Q: Here are a ubiquinone-binding protein from Gammaproteobacteria and a 94-residue minibinder designed against it.

Target: MAEVKRVSRDALLPYSAAQMYAIVNDVESYPRFLPWCSGASILDQRENQMTARVEVEKGGLRQSFTTRNDLVENQSIQLNLVDGPFSRLRGRWRFQDLGSDGCKVSLDLSFSFRSRLVASTFGAIFSVAASQMVYAFCKRADVVYGR

Starting design: MEKDKYLGMSEEEAREMLRNAKEELTKALRNFTEAIDSLSKEEKIEARNFIQGNIVLIEMVKIDYGDLYDEKLEELYKGFKKLYNRYEEKIKQQ

The predicted pose of the binder on its target:
Amino acid sequence: MAEVKRVSRDALLPYSAAQMYAIVNDVESYPRFLPWCSGASILDQRENQMTARVEVEKGGLRQSFTTRNDLVENQSIQLNLVDGPFSRLRGRWRFQDLGSDGCKVSLDLSFSFRSRLVASTFGAIFSVAASQMVYAFCKRADVVYGR
Amino acid sequence: MEKDKYLGMSEEEAREMLRNAKEELTKALRNFTEAIDSLSKEEKIEARNFIQGNIVLIEMVKIDYGDLYDEKLEELYKGFKKLYNRYEEKIKQQ
Repeated sequence: MAEVKRVSRDALLPYSAAQMYAIVNDVESYPRFLPWCSGASILDQRENQMTARVEVEKGGLRQSFTTRNDLVENQSIQLNLVDGPFSRLRGRWRFQDLGSDGCKVSLDLSFSFRSRLVASTFGAIFSVAASQMVYAFCKRADVVYGR
Repeated sequence: MEKDKYLGMSEEEAREMLRNAKEELTKALRNFTEAIDSLSKEEKIEARNFIQGNIVLIEMVKIDYGDLYDEKLEELYKGFKKLYNRYEEKIKQQ
């Protein structure tokens, strides 16, 4: 039975929920600011759903994964696995409007890998990357919105 | 504009992340070591690339979290480097 890993991170930011949702949902911009991301593309897009492929490259290690994202505008993005090194991947971004205090952005991920060798390859790498992800989006928001 | 230490994490959060990473790296080193003689040549080539990926991760941790880089991480780094060389040798023998 593959071990399920969980990562939960949140941050309070001086930007609106709509602003932060826009940053996270702008998948094609990911290679501009995510240091491990070498490519990102939208494979299919509908009113409340997007299928996206993200390519990860660091130090010669290359991998891609594809998710189908269920979108609730300015509120949440639910990540569902389509393809990748995982046996299971579910994630959820949440954007909570706090009025004059800004926005609480949170990410909850749960995942397991297809095999022991895949887990040995990506276990540490993915855990480090996921722990840093909310910070990377915070810094992107500073660049885009000038804070 | 002071550079954020630990990339937006507190020291305690960064230490917890690194503790988890060390645990995963320890398991990985053991698993790749145990697998070397049972893998096909093609599988060994793939595993060697995965081993290199973990070496690069440890090098990144040293750069990004330098004052938290400890003797255990250095031990793991040396172990992965040695294992990479063992995989190289086994691939060449086939």

How does the binder sit?

A: Two of its helices lie against the target's helical stretch from L117 to Y135. From helix 1, binder M17, L25, A28 and F32 pack along it, while E24 and K27 form salt bridges with target K5 and E3. From helix 2, binder L57 rests on target A124, I125 and V128. All structures and outcomes here are computed predictions, plausible but unverified by measurement.

Q: The first trial pairs E13Q in helix 1 with N54H in helix 2, written E13→Q and N54→H. Binder E13 grazes target R9, and N54 hydrogen-bonds to the backbone of target S120 and T121. Is the pair harmful or helpful?

A: Neither, apparently: predicted binding is similar, so the starting design stays. Q13 still grazes target R9. H54 keeps the bond to target S120 and packs against T121, so histidine may cover much of asparagine's role.

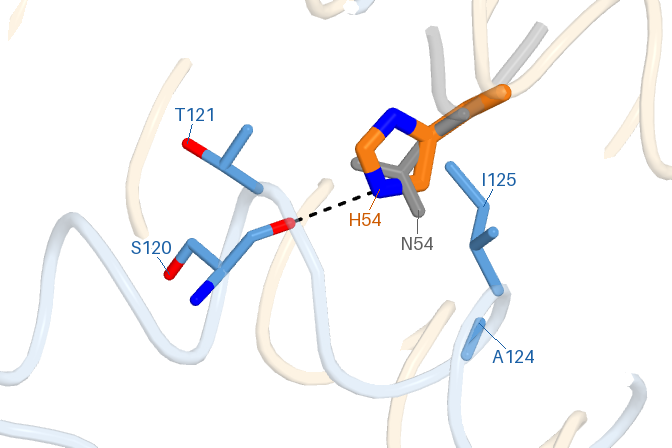
N54→H, with the old side chain gray, the new one orange, and target S120, T121, A124 and I125 blue. In every panel, a dashed line is a polar contact in that particular model; the text follows the consensus of the predictions, so the two can differ.

Q: Binder E34, in helix 1, brushes target R116. If I introduce E34→F, what happens to binding?

A: It is predicted to stay put, and the substitution is not kept. F34 finds no lasting contact, suggesting that neither side chain contributes much in this design.

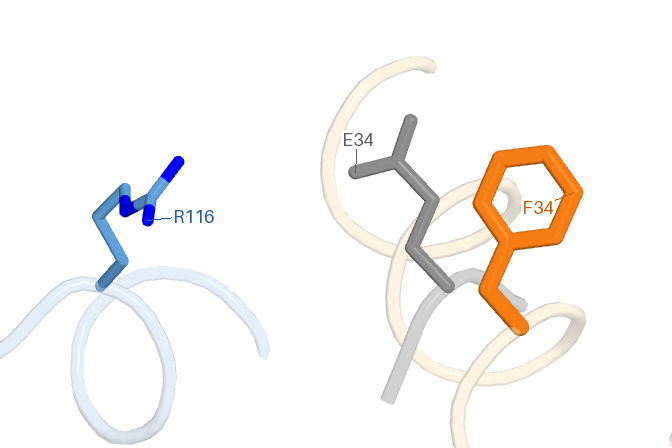
E34→F beside target R116.

Q: Binder L39 sits in a loop, with no regular target contact. What does L39→K do?

A: It weakens predicted binding and is dropped. The variant cannot be placed reliably on the target, and leucine's contacts don't explain the loss.

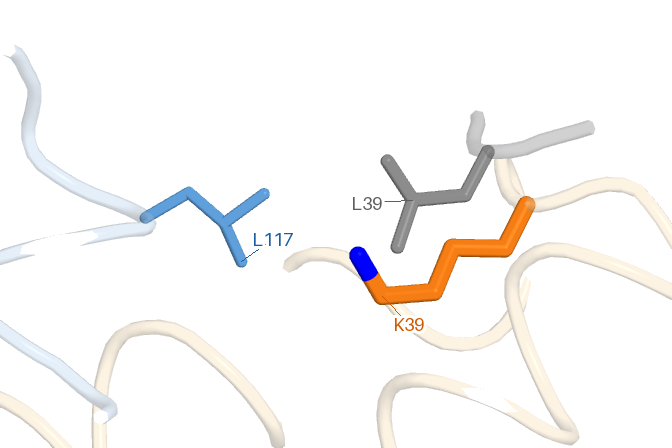
L39→K beside target L117.

Q: Binder A21, in helix 1, just reaches target A124 and V128. How does A21→L look?

A: Poor; modelled binding deteriorates, so alanine stays. No dependable pose emerges. Leucine's particular shape may fit badly here, though that is conjecture.

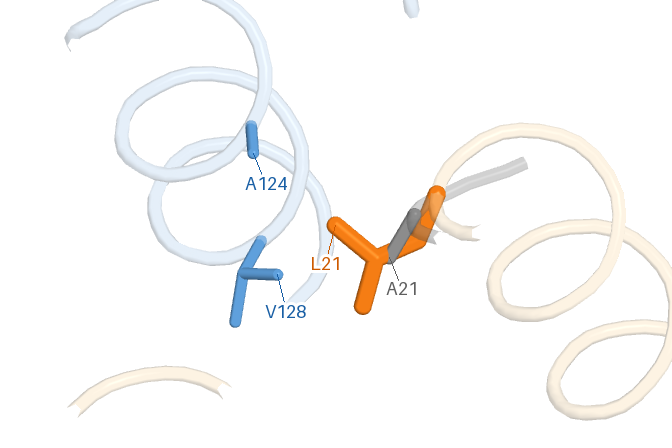
A21→L with target A124 and V128.

Q: Does A21→M, at that same lightly touching position, improve binding, or is it a liability?

A: Neither; it's predicted to be neutral and is not kept. M21 packs against target V128, so a larger, flexible side chain can fit. Binder E23 also comes near the like-charged target E3, possibly offsetting any gain.

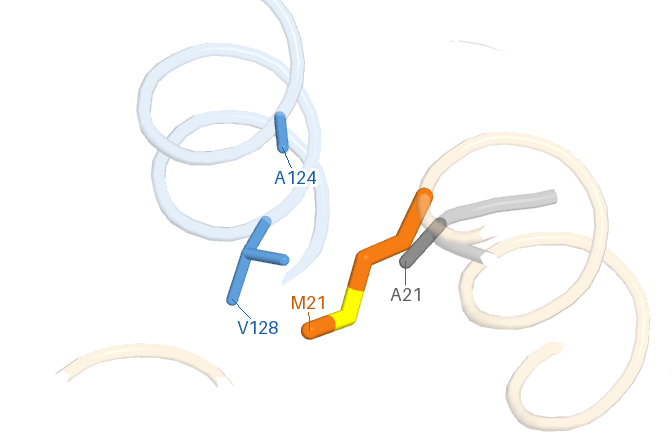
A21→M with target A124 and V128.

Q: Binder M60, in helix 2, skims target K58. Does the M60→E variant bind better or worse than the starting design?

A: Far better, by prediction, and it becomes the best design so far. E60 lies against target K58 and forms a salt bridge with it, a charge pairing that methionine cannot offer and the likely source of the gain. Binder M9 and E13 also pack against target R9, while binder D4 leaves target Y135.

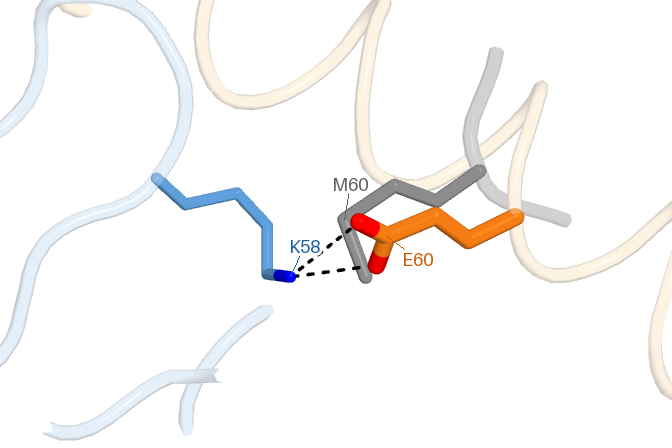
M60→E beside target K58.

Q: Next come A21→R and E60→K together, replacing the alanine near target A124 and V128 and the glutamate paired with target K58. Harmful or helpful?

A: Very harmful, the prediction suggests, and both are discarded. The pose is uncertain. K60 would plausibly repel target K58, and R21 would bring bulk and charge to a nonpolar patch, but their effects cannot be separated.

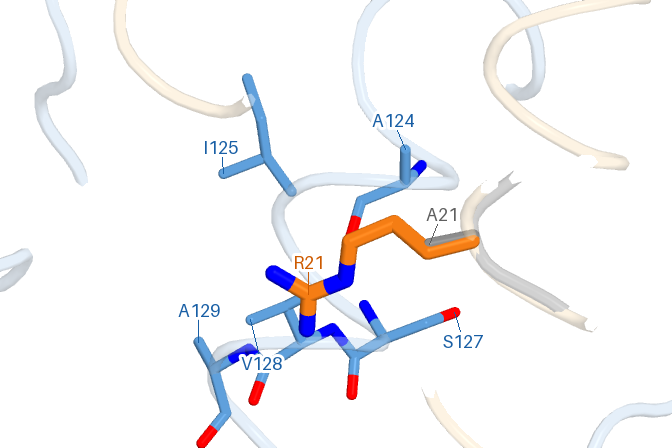
A21→R, with the variant laid onto the earlier design's pose, near target A124, I125, S127 and V128.

Q: Binder K3, in the opening loop, makes glancing contact with target Y135. Suppose I introduce K3→M: what happens?

A: Computed binding decreases, so lysine stays. M3 has no stable target contact, and binder E13 stops packing against target R9. These small changes don't clearly explain the drop.

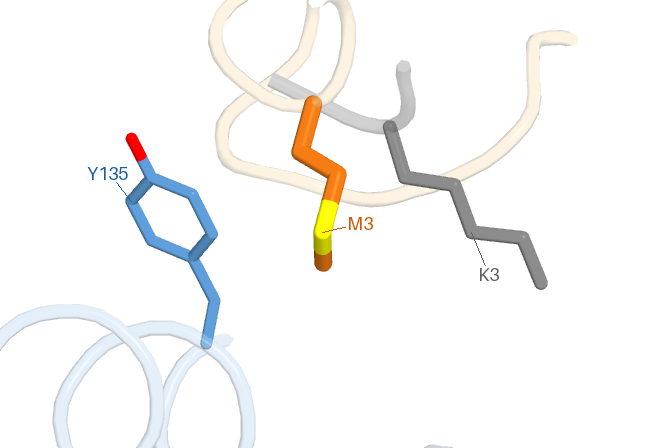
K3→M beside target Y135.

Q: Binder M1, in the same loop, has no consistent partner on the target. What does M1→L do to binding?

A: Nothing notable; predicted binding holds steady, and methionine stays. L1 has no partner either. Elsewhere, binder N49 gains a backbone hydrogen bond with target L61, while binder E13 loses its packing against target R9.

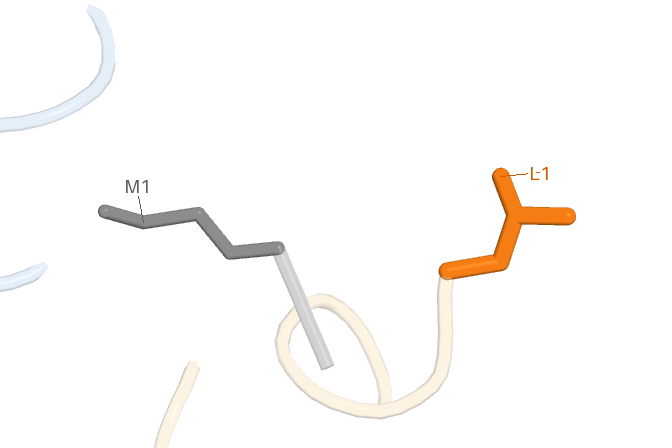
M1→L, with the old binder laid onto the new pose and no target residue close enough to draw.

Q: Binder A28, in helix 1, sits against target S120. How does A28→D look?

A: Very poor; expected binding deteriorates sharply, and alanine is retained. D28 still meets target S120, but packing is lost between binder M9 and target R9, and between binder E24 and target G123. A carboxylate is probably costly in such close quarters, where it must shed water without a charged partner.

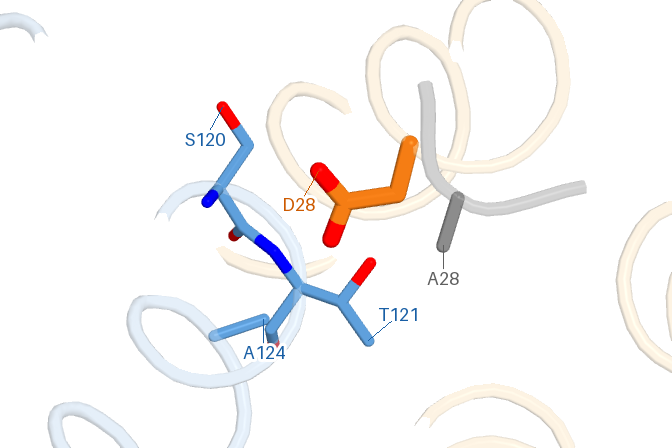
A28→D with target S120, T121 and A124.

Q: Back to binder A21 and its faint contact with target A124 and V128. Is A21→I an improvement or a liability?

A: Neither; it's neutral in the model and is not carried forward. I21 packs against both residues, while binder E13 loses its packing against target R9 and binder K27 moves away from target K5. Extra nonpolar contact here seems to bring no net benefit.

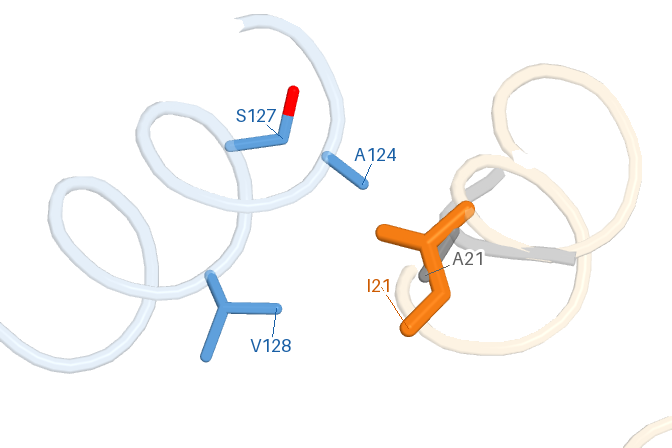
A21→I with target A124, S127 and V128.

Q: Binder R30, in helix 1, makes no sustained target contact. Would the R30→V variant bind better or worse than the best design so far?

A: About the same, by prediction, so arginine stays. V30 doesn't engage the target either, which probably explains the indifference.

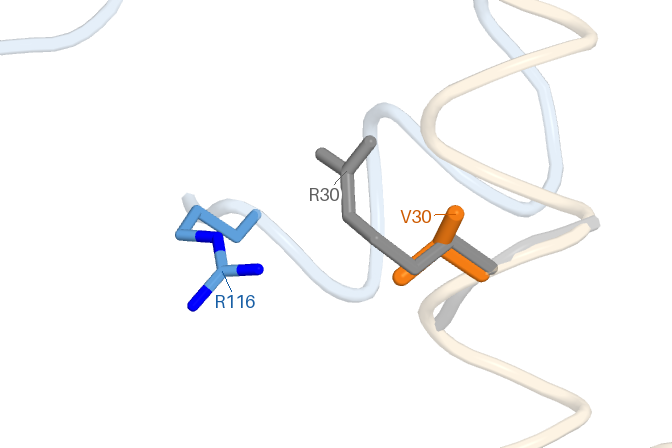
R30→V with target R116.

Q: In helix 2, binder L57 nestles against target K58, A124, I125 and V128, and binder Y65 hydrogen-bonds to target Q132. Is L57→F with Y65→F harmful or helpful?

A: Apparently very harmful to predicted binding, and neither is kept. There is no trustworthy pose. A ring at 57 may crowd the patch that leucine fits, and F65 lacks tyrosine's hydrogen-bonding hydroxyl. Either or both could be responsible.

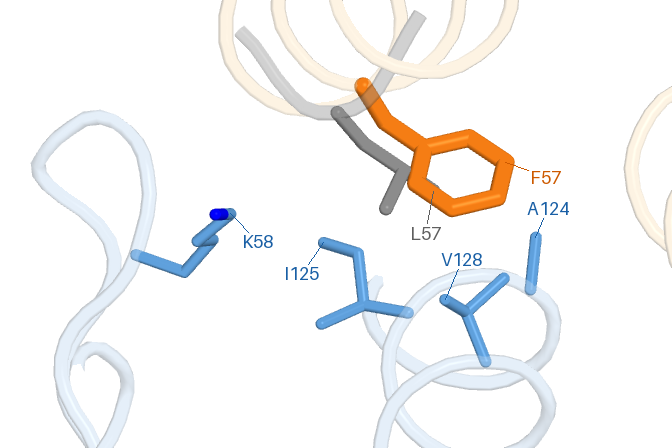
L57→F among target K58, A124, I125 and V128.

Q: Binder M17, in helix 1, lies on target V128 and S131. Binder Q52, in helix 2, hydrogen-bonds to the backbone of target G60. What happens if I introduce M17→F and Q52→T?

A: Predicted binding falls steeply, and both are rejected. The binder's placement becomes unclear. Rigid phenylalanine may not fit where methionine bends, and threonine may be too short to reach the backbone, but the trial isolates neither.

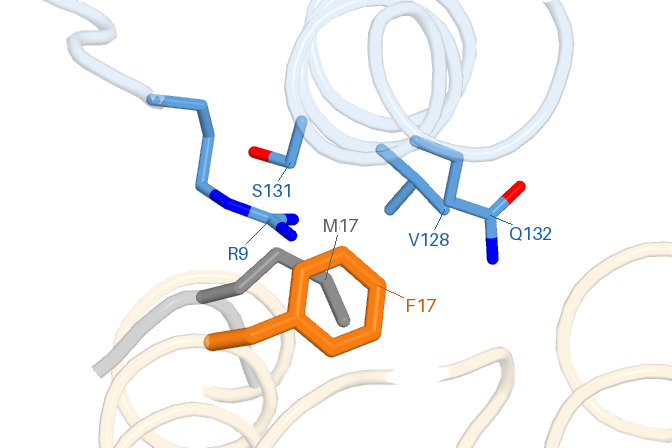
M17→F among target R9, V128, S131 and Q132.

Q: Binder E24, in helix 1, forms a salt bridge with target K5 and touches target G123 and A124. What does E24→D do?

A: It strengthens modelled binding and joins E60 in the best design so far. D24 keeps the bridge and the contact with target A124, but leaves G123. Binder K27 no longer sits near the like-charged target K5, and binder N49 gains a backbone hydrogen bond with target L61, among other shifts. The shorter acid may preserve the charge pair while letting the helices settle better.

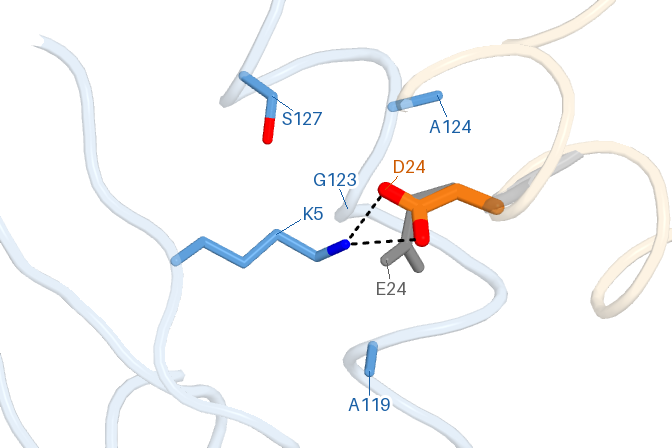
E24→D with target K5, G123, A124 and S127.

Q: Binder F50, in helix 2, presses against target L61 and T121. How does F50→G look?

A: Very promising: predicted binding improves greatly, and G50 is carried forward. It scarcely reaches either residue. Farther away, binder K27 gains a salt bridge with target E3, and binder M9 and E13 replace D4 and L7 against target Y135. Glycine usually destabilizes helices, so the gain suggests that the bulky ring hinders the binder's overall seating.

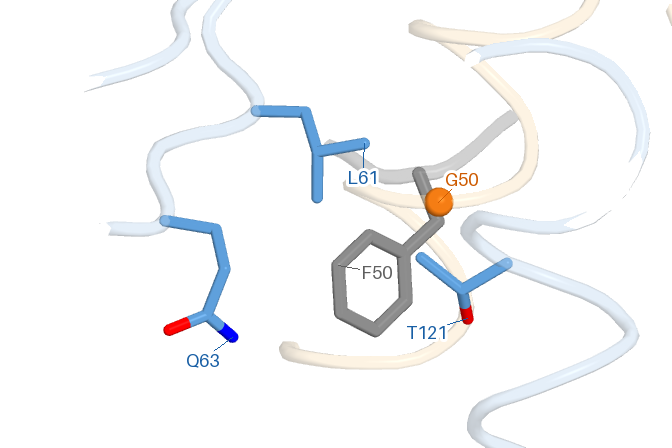
F50→G with target L61, Q63 and T121.

Q: Binder N31, in helix 1, hydrogen-bonds to target S120, and the binder's loop residue L39 now rests on target L117. Do N31→L and L39→K together improve binding, or are they a liability?

A: Neither; the pair is computed to be neutral and is not kept. L31 trades the hydrogen bond for packing against target R116 and L117, K39 loses its hold, and contacts around target Y135 rearrange. L39→K alone is unfavorable in the starting design, so either L31 compensates or this design may tolerate lysine better.

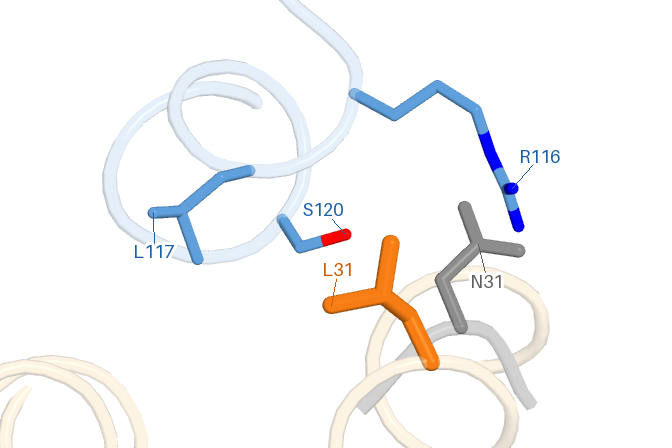
N31→L with target R116, L117 and S120.

Q: In helix 1, binder E13 touches target R9 and hydrogen-bonds to target Y135, while binder A35 touches target L117. Does a variant with E13→M and A35→M bind better or worse than the best design so far?

A: Better; predicted binding improves, and both are kept. M13 still meets target R9 but loses the hydrogen bond, and M35 spans target R116 and L117. Binder E16 gains a salt bridge with target R9. Binder E43 and E46 close in on target L117 as binder F32 leaves it. Broader packing there and the new charge pair may both help, but neither substitution can be credited alone.

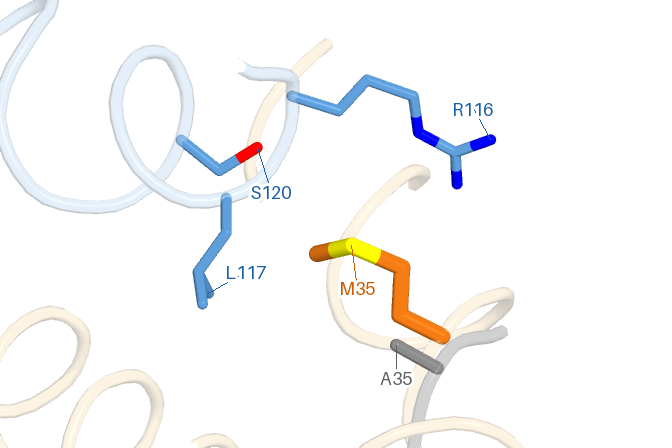
A35→M with target R116, L117 and S120.

Q: Which design is best overall?

A: The one carrying E13→M, E24→D, A35→M, F50→G and M60→E. It is predicted to bind far better than the start, with a confidently modelled interface.

Final design: MEKDKYLGMSEEMAREMLRNAKEDLTKALRNFTEMIDSLSKEEKIEARNGIQGNIVLIEEVKIDYGDLYDEKLEELYKGFKKLYNRYEEKIKQQ

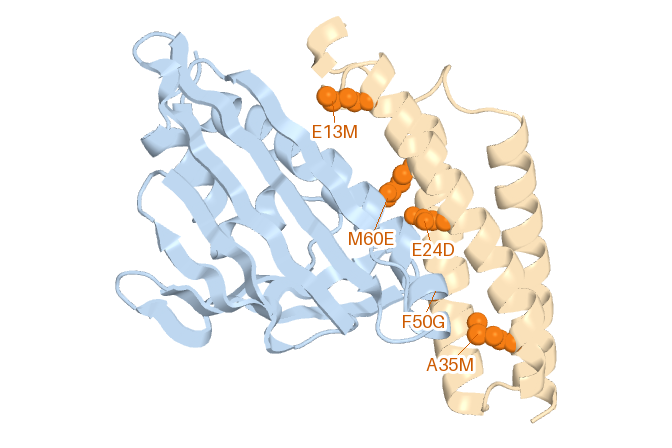
The whole final complex, target pale blue and binder pale orange, with side chains that differ from the start as orange spheres.

Q: What does this target want from a binder?

A: The predictions favor nonpolar packing along the target's helical stretch, bordered by complementary charges. Binder M17, L25 and L57 cover the patch around target A124 and V128, while binder M35 and L39 cover target L117. Acids at binder 60, 24 and 16 pair with target K58, K5 and R9 respectively, with aspartate preferred to glutamate at 24, and binder K27 pairs with target E3. Polar side chains at binder 31, 52, 54 and 65 supply hydrogen bonds.

They also favor small residues in places: glycine over phenylalanine at binder 50, and alanine over aspartate at 28. None of the larger residues tried at 21 helps. They argue against methionine at 3 and, less certainly because the evidence comes from paired substitutions, against positive charge at 21 or 60, aromatic rings at 17 or 57, and giving up the hydrogen bonds at 52 and 65.